# Sequence edits in a minibinder against a Chloroflexota metallopeptidase family protein

The target is a metallopeptidase family protein from Chloroflexota.

Target sequence: MRKALFEELVREAVADIPEDFRQIMHNVDVHVRRMPTQRQLKKISLSPGQVLLGLYEGIPLTNRENYGMVLPDVVTLFQLPIEQICSTEDEVKKTIQATVIHEVAHFFGITDVELEAWGVA

Starting binder sequence: SKEIERLSKLINSLRPQIHELQREIREAEAEGDEEGLKEAERKAEEAFGLARRAFKAIAMKRRAEEEERAASQ

All structures and binding outcomes described here are predictions, with no experimental measurement behind them.

(1) After p.Glu20Gln + p.Ala51Gly, the binder likely binds tighter, and this design becomes the incumbent, the best so far and the base for further edits. Binder position 20, on helix 1, has no steady contact in either form, while Gly51 on helix 2 gives up most of alanine's contact with target Phe108. Binder Asn12 gains contact with target His26, but binder Arg15 loses its salt bridge to target Asp73. These contacts do not readily explain the gain.

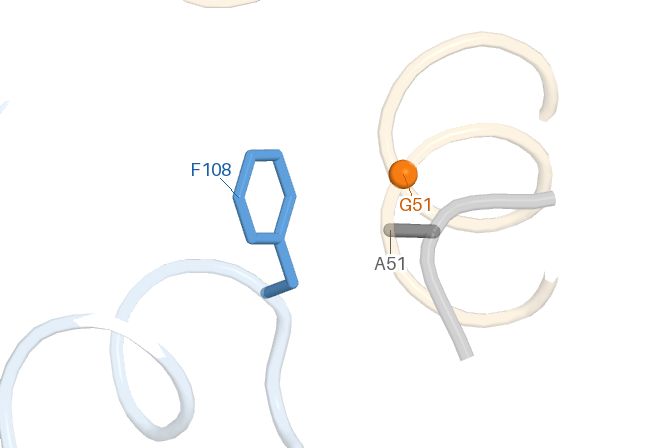
The p.Ala51Gly edit beside target Phe108, with the old side chain gray, the new one orange and the target blue. Only one of the repeated predictions is pictured each time, with dashes for its possible hydrogen bonds; the text counts only contacts that most of the models share.

(2) The p.Asn12Gln + p.Arg15Asn + p.His19Phe variant probably binds far less strongly and is discarded. In the incumbent, these helix 1 residues all form hydrogen bonds: Asn12 to the backbone of target Gln23, Arg15 to target Tyr56 and the Ile24 backbone, and His19 to target Asp73. The variant cannot be placed reliably on the target. Disruption of this polar network is a plausible cause, though no single edit can be blamed.

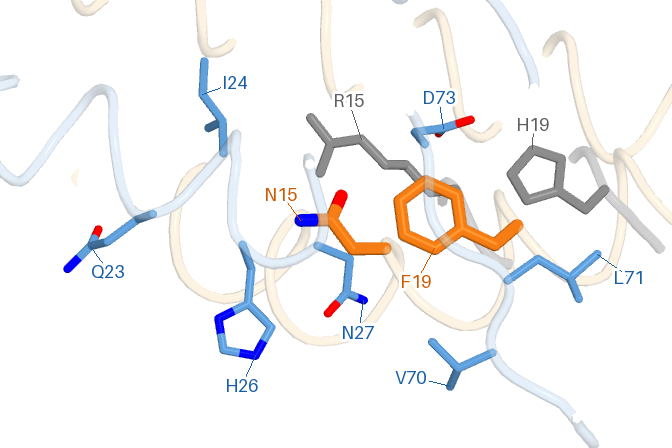
The p.Arg15Asn + p.His19Phe edits, with target residues including Ile24, His26 and Asp73.

(3) With p.Asn12Asp, predicted binding deteriorates sharply against the incumbent. Binder Asn12 hydrogen-bonds to the backbone of target Gln23 and lies against target Ile24 and His26, whereas Asp12 engages only His26. Aspartate has nearly the same shape but lacks the amide's hydrogen-bond donor, which suggests that donation to the target backbone matters here.

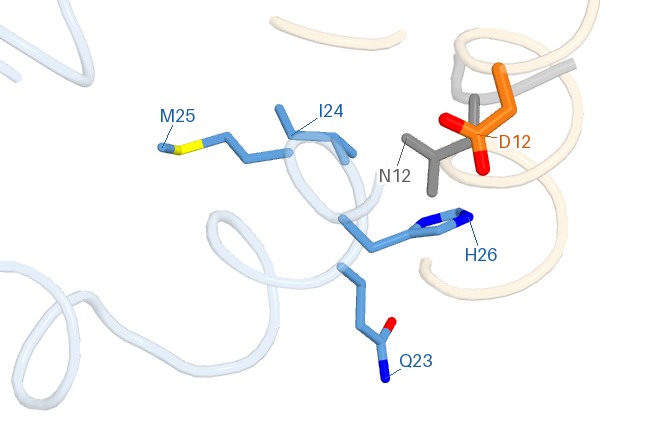
The p.Asn12Asp edit with target Gln23, Ile24, Met25 and His26.

(4) The pair p.Phe55Leu + p.Glu65Asp is predicted to make the binder adhere much less well. On helix 2, Phe55 sits among target Phe21, Ile24, Ala105, Ile110, Leu115 and Trp118, while binder Glu65 lies near the like charge of target Asp20. No dependable bound arrangement emerges for the variant. Leucine may underfill the hydrophobic pocket, but its effect cannot be separated from that of the shortened acid.

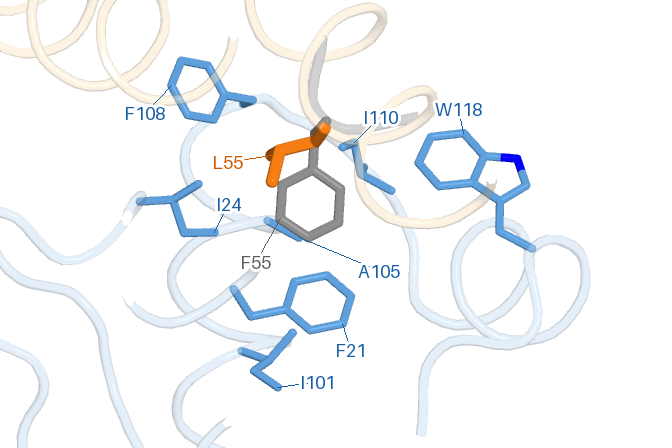
The p.Phe55Leu edit among target residues including Phe21, Ile24, Ile110 and Trp118.

(5) Binding with p.Met60Leu is predicted to improve, and the edit is carried forward. Both side chains rest against target Trp118 from helix 2, so the contacts alone do not explain the difference. Leucine has fewer rotatable bonds than methionine and favors helices, and it may therefore cover the indole ring at a lower entropic cost.

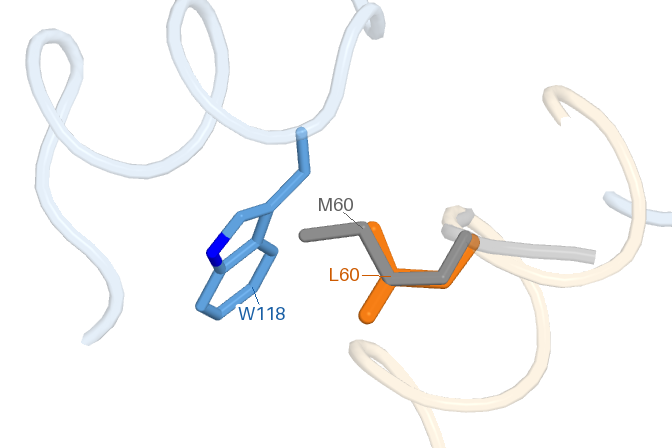
The p.Met60Leu edit beside target Trp118.

(6) Owing to p.Phe48Val + p.Leu60Glu, the modelled complex weakens greatly. On helix 2, Phe48 touches target Phe107 and Phe108, whereas the smaller valine reaches only Phe108. Binder Glu60 loses the contact that leucine makes with target Trp118. Each edit removes nonpolar surface from an aromatic partner, so either or both could be responsible.

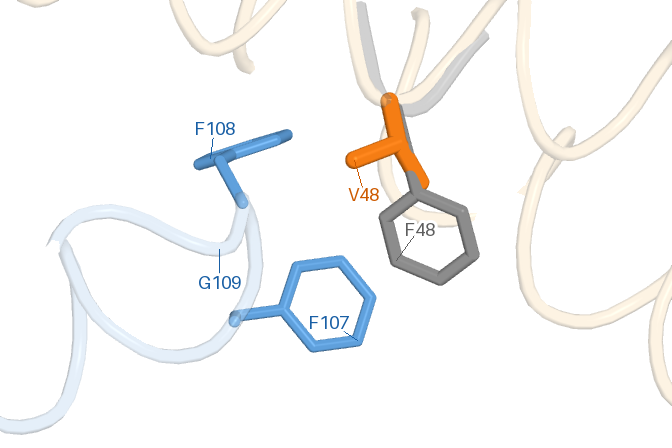
The p.Phe48Val edit with target Phe107, Phe108 and Gly109.

(7) After p.Ser8Thr + p.Arg15Asp, the binder likely binds much more loosely. Thr8 on helix 1 keeps serine's contact with target Gln23. Binder Asp15, however, exchanges arginine's target partners Ile24, Val28 and Tyr56 for His26 and Asn27. The binder shifts, and its Ile11 leaves target Phe108. A short acid seems ill suited to a site near target Asp73, although this design does not isolate it.

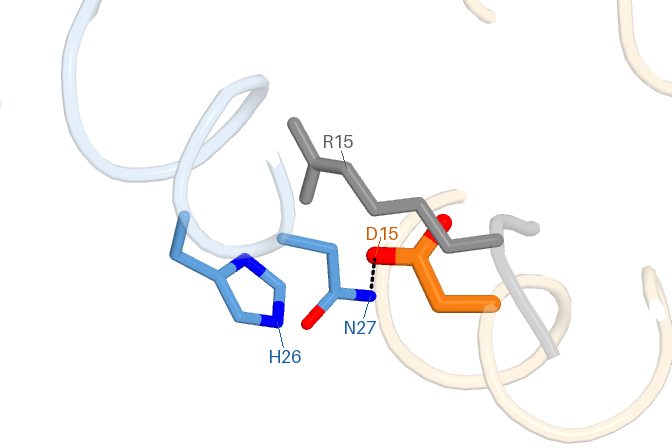
The p.Arg15Asp edit with target His26 and Asn27, the old binder superimposed on the new pose.

(8) The p.Arg15Leu variant probably binds far less strongly. Leucine settles against target Phe107 and Phe108 but cannot reproduce arginine's hydrogen bonds to target Tyr56 and the Ile24 backbone. Nearby, binder Asn12 also loses its bonds to the backbone of target Gln23 and His26. Hydrophobic contact alone thus appears insufficient at position 15.

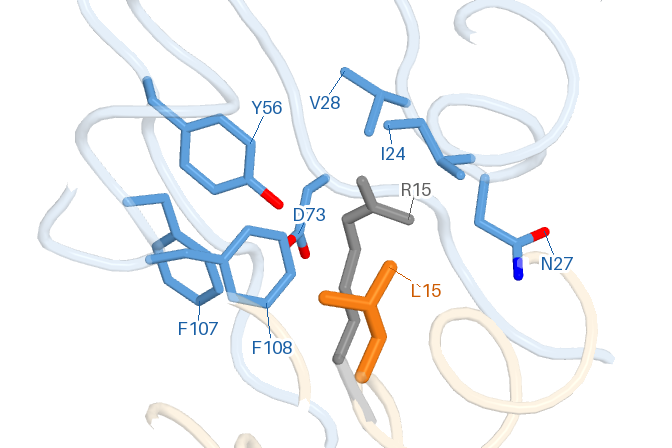
The p.Arg15Leu edit with target residues including Ile24, Tyr56, Phe107 and Phe108.

(9) With p.Arg62Lys + p.Arg63Lys, computed binding falls far below that of the incumbent. Late in helix 2, Lys62 retains target Pro18 and Phe21 but loses Asp20. Binder Lys63 merely grazes target Ala117 and Trp118, without arginine's hydrogen bond to the Ala117 backbone. Since charge is conserved, the reach or bonding geometry of arginine probably matters at one or both positions.

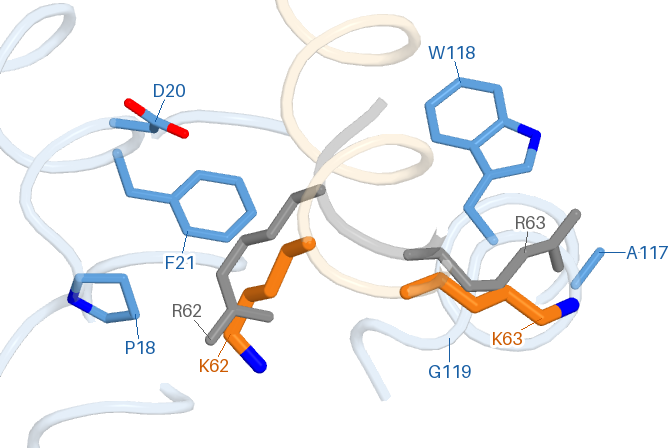
The p.Arg62Lys + p.Arg63Lys edits with target residues including Pro18, Asp20, Phe21 and Ala117.

(10) The combination p.Ser8Ala + p.Ser13Glu + p.His19Thr is predicted to make the binder adhere better, and it becomes the incumbent. All three lie on helix 1. Ala8 touches target Ile24 as well as Gln23, while binder position 13 still has no steady partner. Binder Thr19 trades histidine's contacts with target Asp73 and Phe107 for the target loop of Gly58, Ile59 and Pro60. Binder Arg15 regains its salt bridge to target Asp73, and binder Gln20 now hydrogen-bonds to target Thr62. The smaller threonine may let the helix approach this loop, but the credit belongs to the edits jointly.

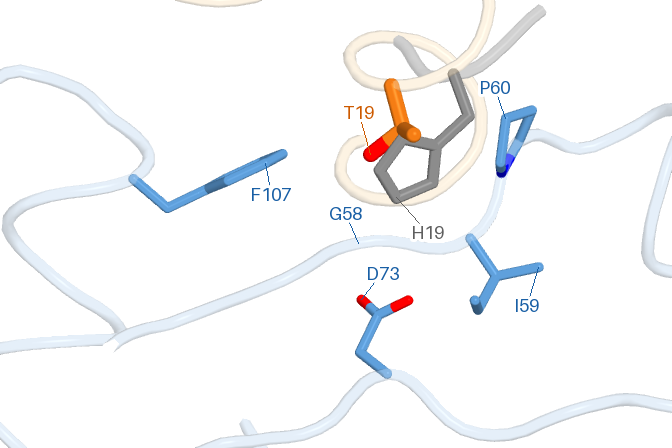
The p.His19Thr edit with target Gly58, Ile59, Pro60, Asp73 and Phe107.

(11) Binding with p.Phe48Leu + p.Arg62Ser is expected to hold roughly level, so the incumbent stays. Binder Leu48 preserves the contact with target Phe108. Binder Ser62 gives up target Pro18 and Phe21 but hydrogen-bonds to target Asp20, while binder Ala59 picks up Phe21. The new contacts may offset those lost.

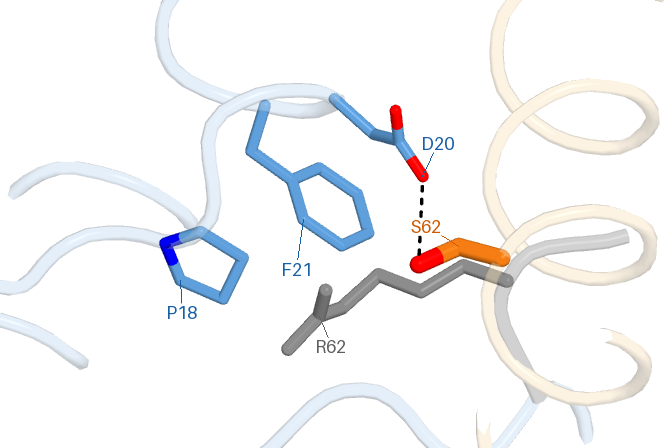
The p.Arg62Ser edit with target Pro18, Asp20 and Phe21.

(12) Owing to p.Arg23Phe, the complex is predicted to weaken. Arg23 on helix 1 leans on target Pro60 and hydrogen-bonds to target Asn63. Phenylalanine keeps Pro60 and adds target Thr62, but its ring cannot supply that bond, and the added packing apparently fails to compensate on this polar surface.

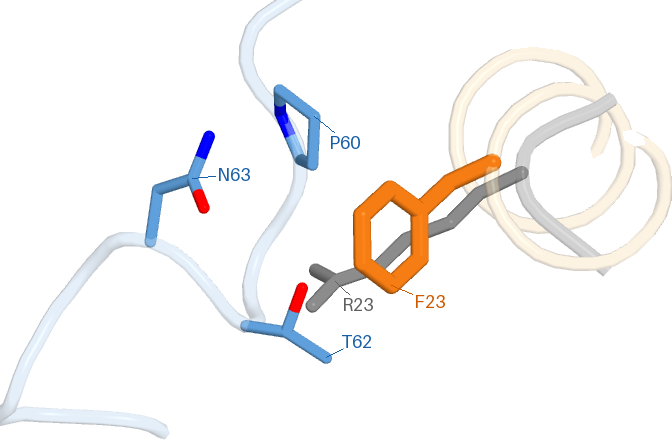
The p.Arg23Phe edit with target Pro60, Thr62 and Asn63.

(13) After p.Asn12Lys, the binder likely binds far more loosely. Binder Asn12 hydrogen-bonds to the backbone of target Gln23 and His26 and touches target Ile24; lysine retains only packing against His26. Lysine can donate hydrogen bonds but is probably too long to place them here. Together with the aspartate result, this points to a preference for a short, neutral amide.

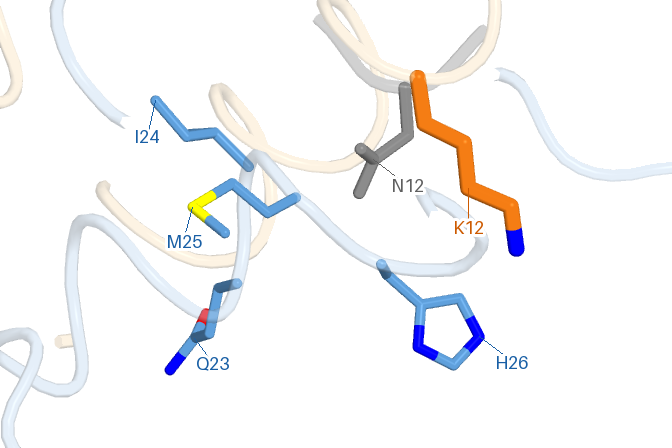
The p.Asn12Lys edit with target Gln23, Ile24, Met25 and His26.

(14) The p.Ile18Val variant probably binds much less strongly. Ile18 on helix 1 fits against target Phe107 and Phe108, whereas valine, one carbon smaller, meets target Leu71 in a shifted complex. Binder Asn12 also loses its bond to the backbone of target His26. The full isoleucine side chain may be needed to hold the helix in register on the aromatic pair.

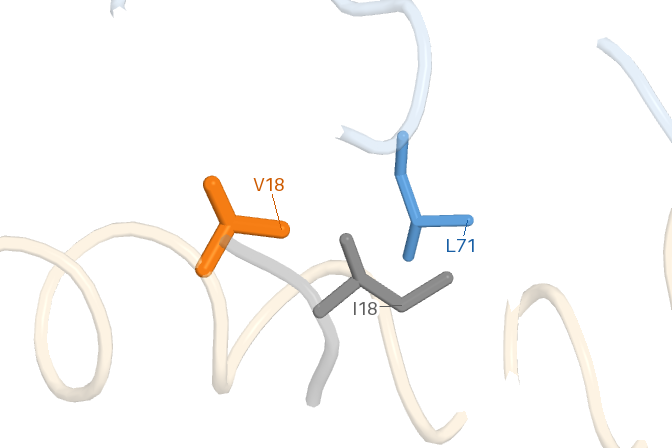
The p.Ile18Val edit with target Leu71, the old binder superimposed on the new pose.

(15) With p.Arg15Lys, predicted binding holds about steady, and the incumbent is retained. Like arginine, binder Lys15 lies along target Phe107 and Phe108. It hydrogen-bonds to the target backbone at Ile24 instead of His26, and lacks the links to target Tyr56 and Asp73. The salt bridge therefore seems dispensable, provided that a long, cationic side chain still reaches the backbone.

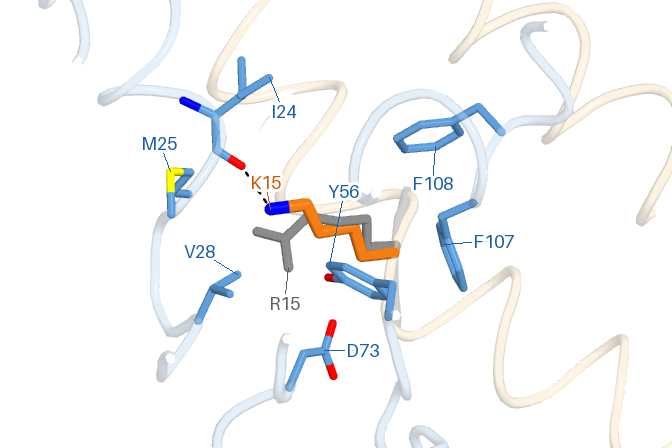
The p.Arg15Lys edit with target residues including Ile24, Tyr56, Asp73 and Phe107.

(16) The combination p.Arg23Phe + p.Phe48Leu + p.Leu50Lys is predicted to leave the binder adhering about as well, and is not adopted. Binder Phe23 keeps target Pro60 but loses Asn63, binder Leu48 still meets target Phe108, and position 50 on helix 2 has no steady contact in either form. Because p.Arg23Phe alone is unfavorable, its companions appear to compensate, though the contacts do not show how.

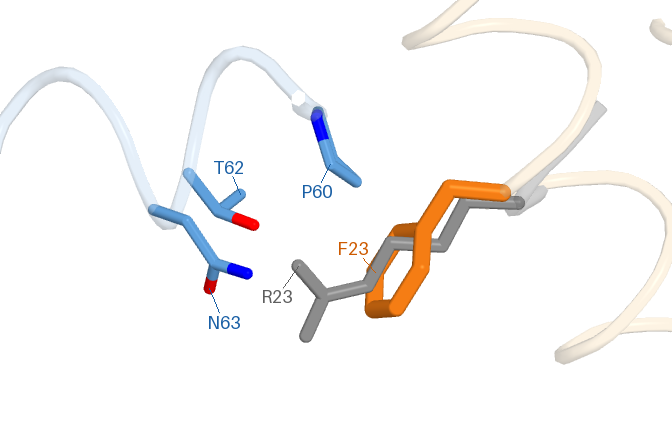
The p.Arg23Phe edit beside target Pro60, Thr62 and Asn63.

(17) Binding with p.Leu14Phe + p.Arg52Asn + p.Leu60Ala is predicted to worsen greatly, and the variant's placement is uncertain. In the incumbent, Leu14 on helix 1 only brushes target Phe108, Arg52 on helix 2 touches target Ile110 and forms a salt bridge with target Glu114, and binder Leu60 covers target Trp118. Added bulk, lost charge pairing and reduced packing could each contribute.

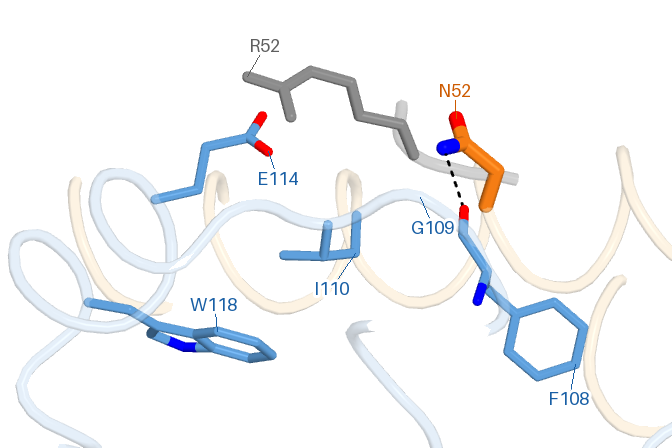
The p.Arg52Asn edit with target residues including Ile110, Glu114 and Trp118.

The best design overall is design 10, which carries p.Ser8Ala + p.Ser13Glu + p.His19Thr + p.Glu20Gln + p.Ala51Gly + p.Met60Leu. It is predicted to bind far better than the starting binder, and its interface is modelled with confidence.

Final binder sequence: SKEIERLAKLINELRPQITQLQREIREAEAEGDEEGLKEAERKAEEAFGLGRRAFKAIALKRRAEEEERAASQ

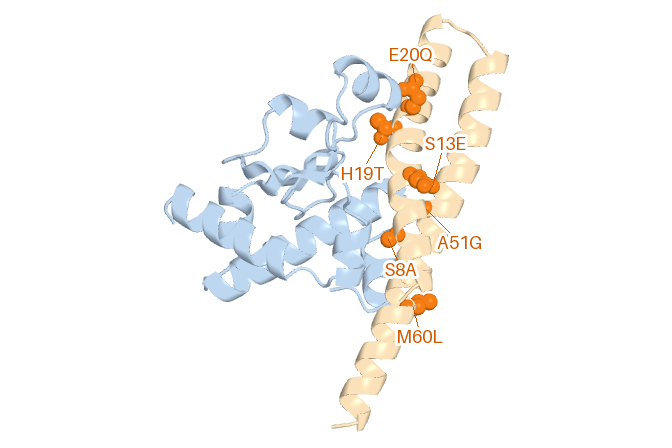
The final complex, with the target pale blue, the binder pale orange and side chains that differ from the start as orange spheres.

The predictions favor a binder that covers the target's aromatic surface with ample hydrophobic side chains: isoleucine at 18 against target Phe107 and Phe108, and leucine at 60 against target Trp118. Combined edits suggest, less firmly, phenylalanine at 55 in the pocket around target Phe21 and Ile110, and phenylalanine or leucine at 48.

Beside this core, they favor hydrogen bonds to the target backbone, from asparagine at binder position 12 and arginine or lysine at 15. Binder Thr19, Gln20 and Arg23 extend the interface across target Gly58 to Asn63. Binder Arg52 and Arg63 appear worth keeping, although neither is tested alone.

The predictions disfavor aspartate or lysine at 12, a short or purely hydrophobic residue at 15, and a smaller side chain at 18. Chemical similarity is an unreliable guide on this target, since even a conservative edit can remove the reach or geometry on which a contact depends.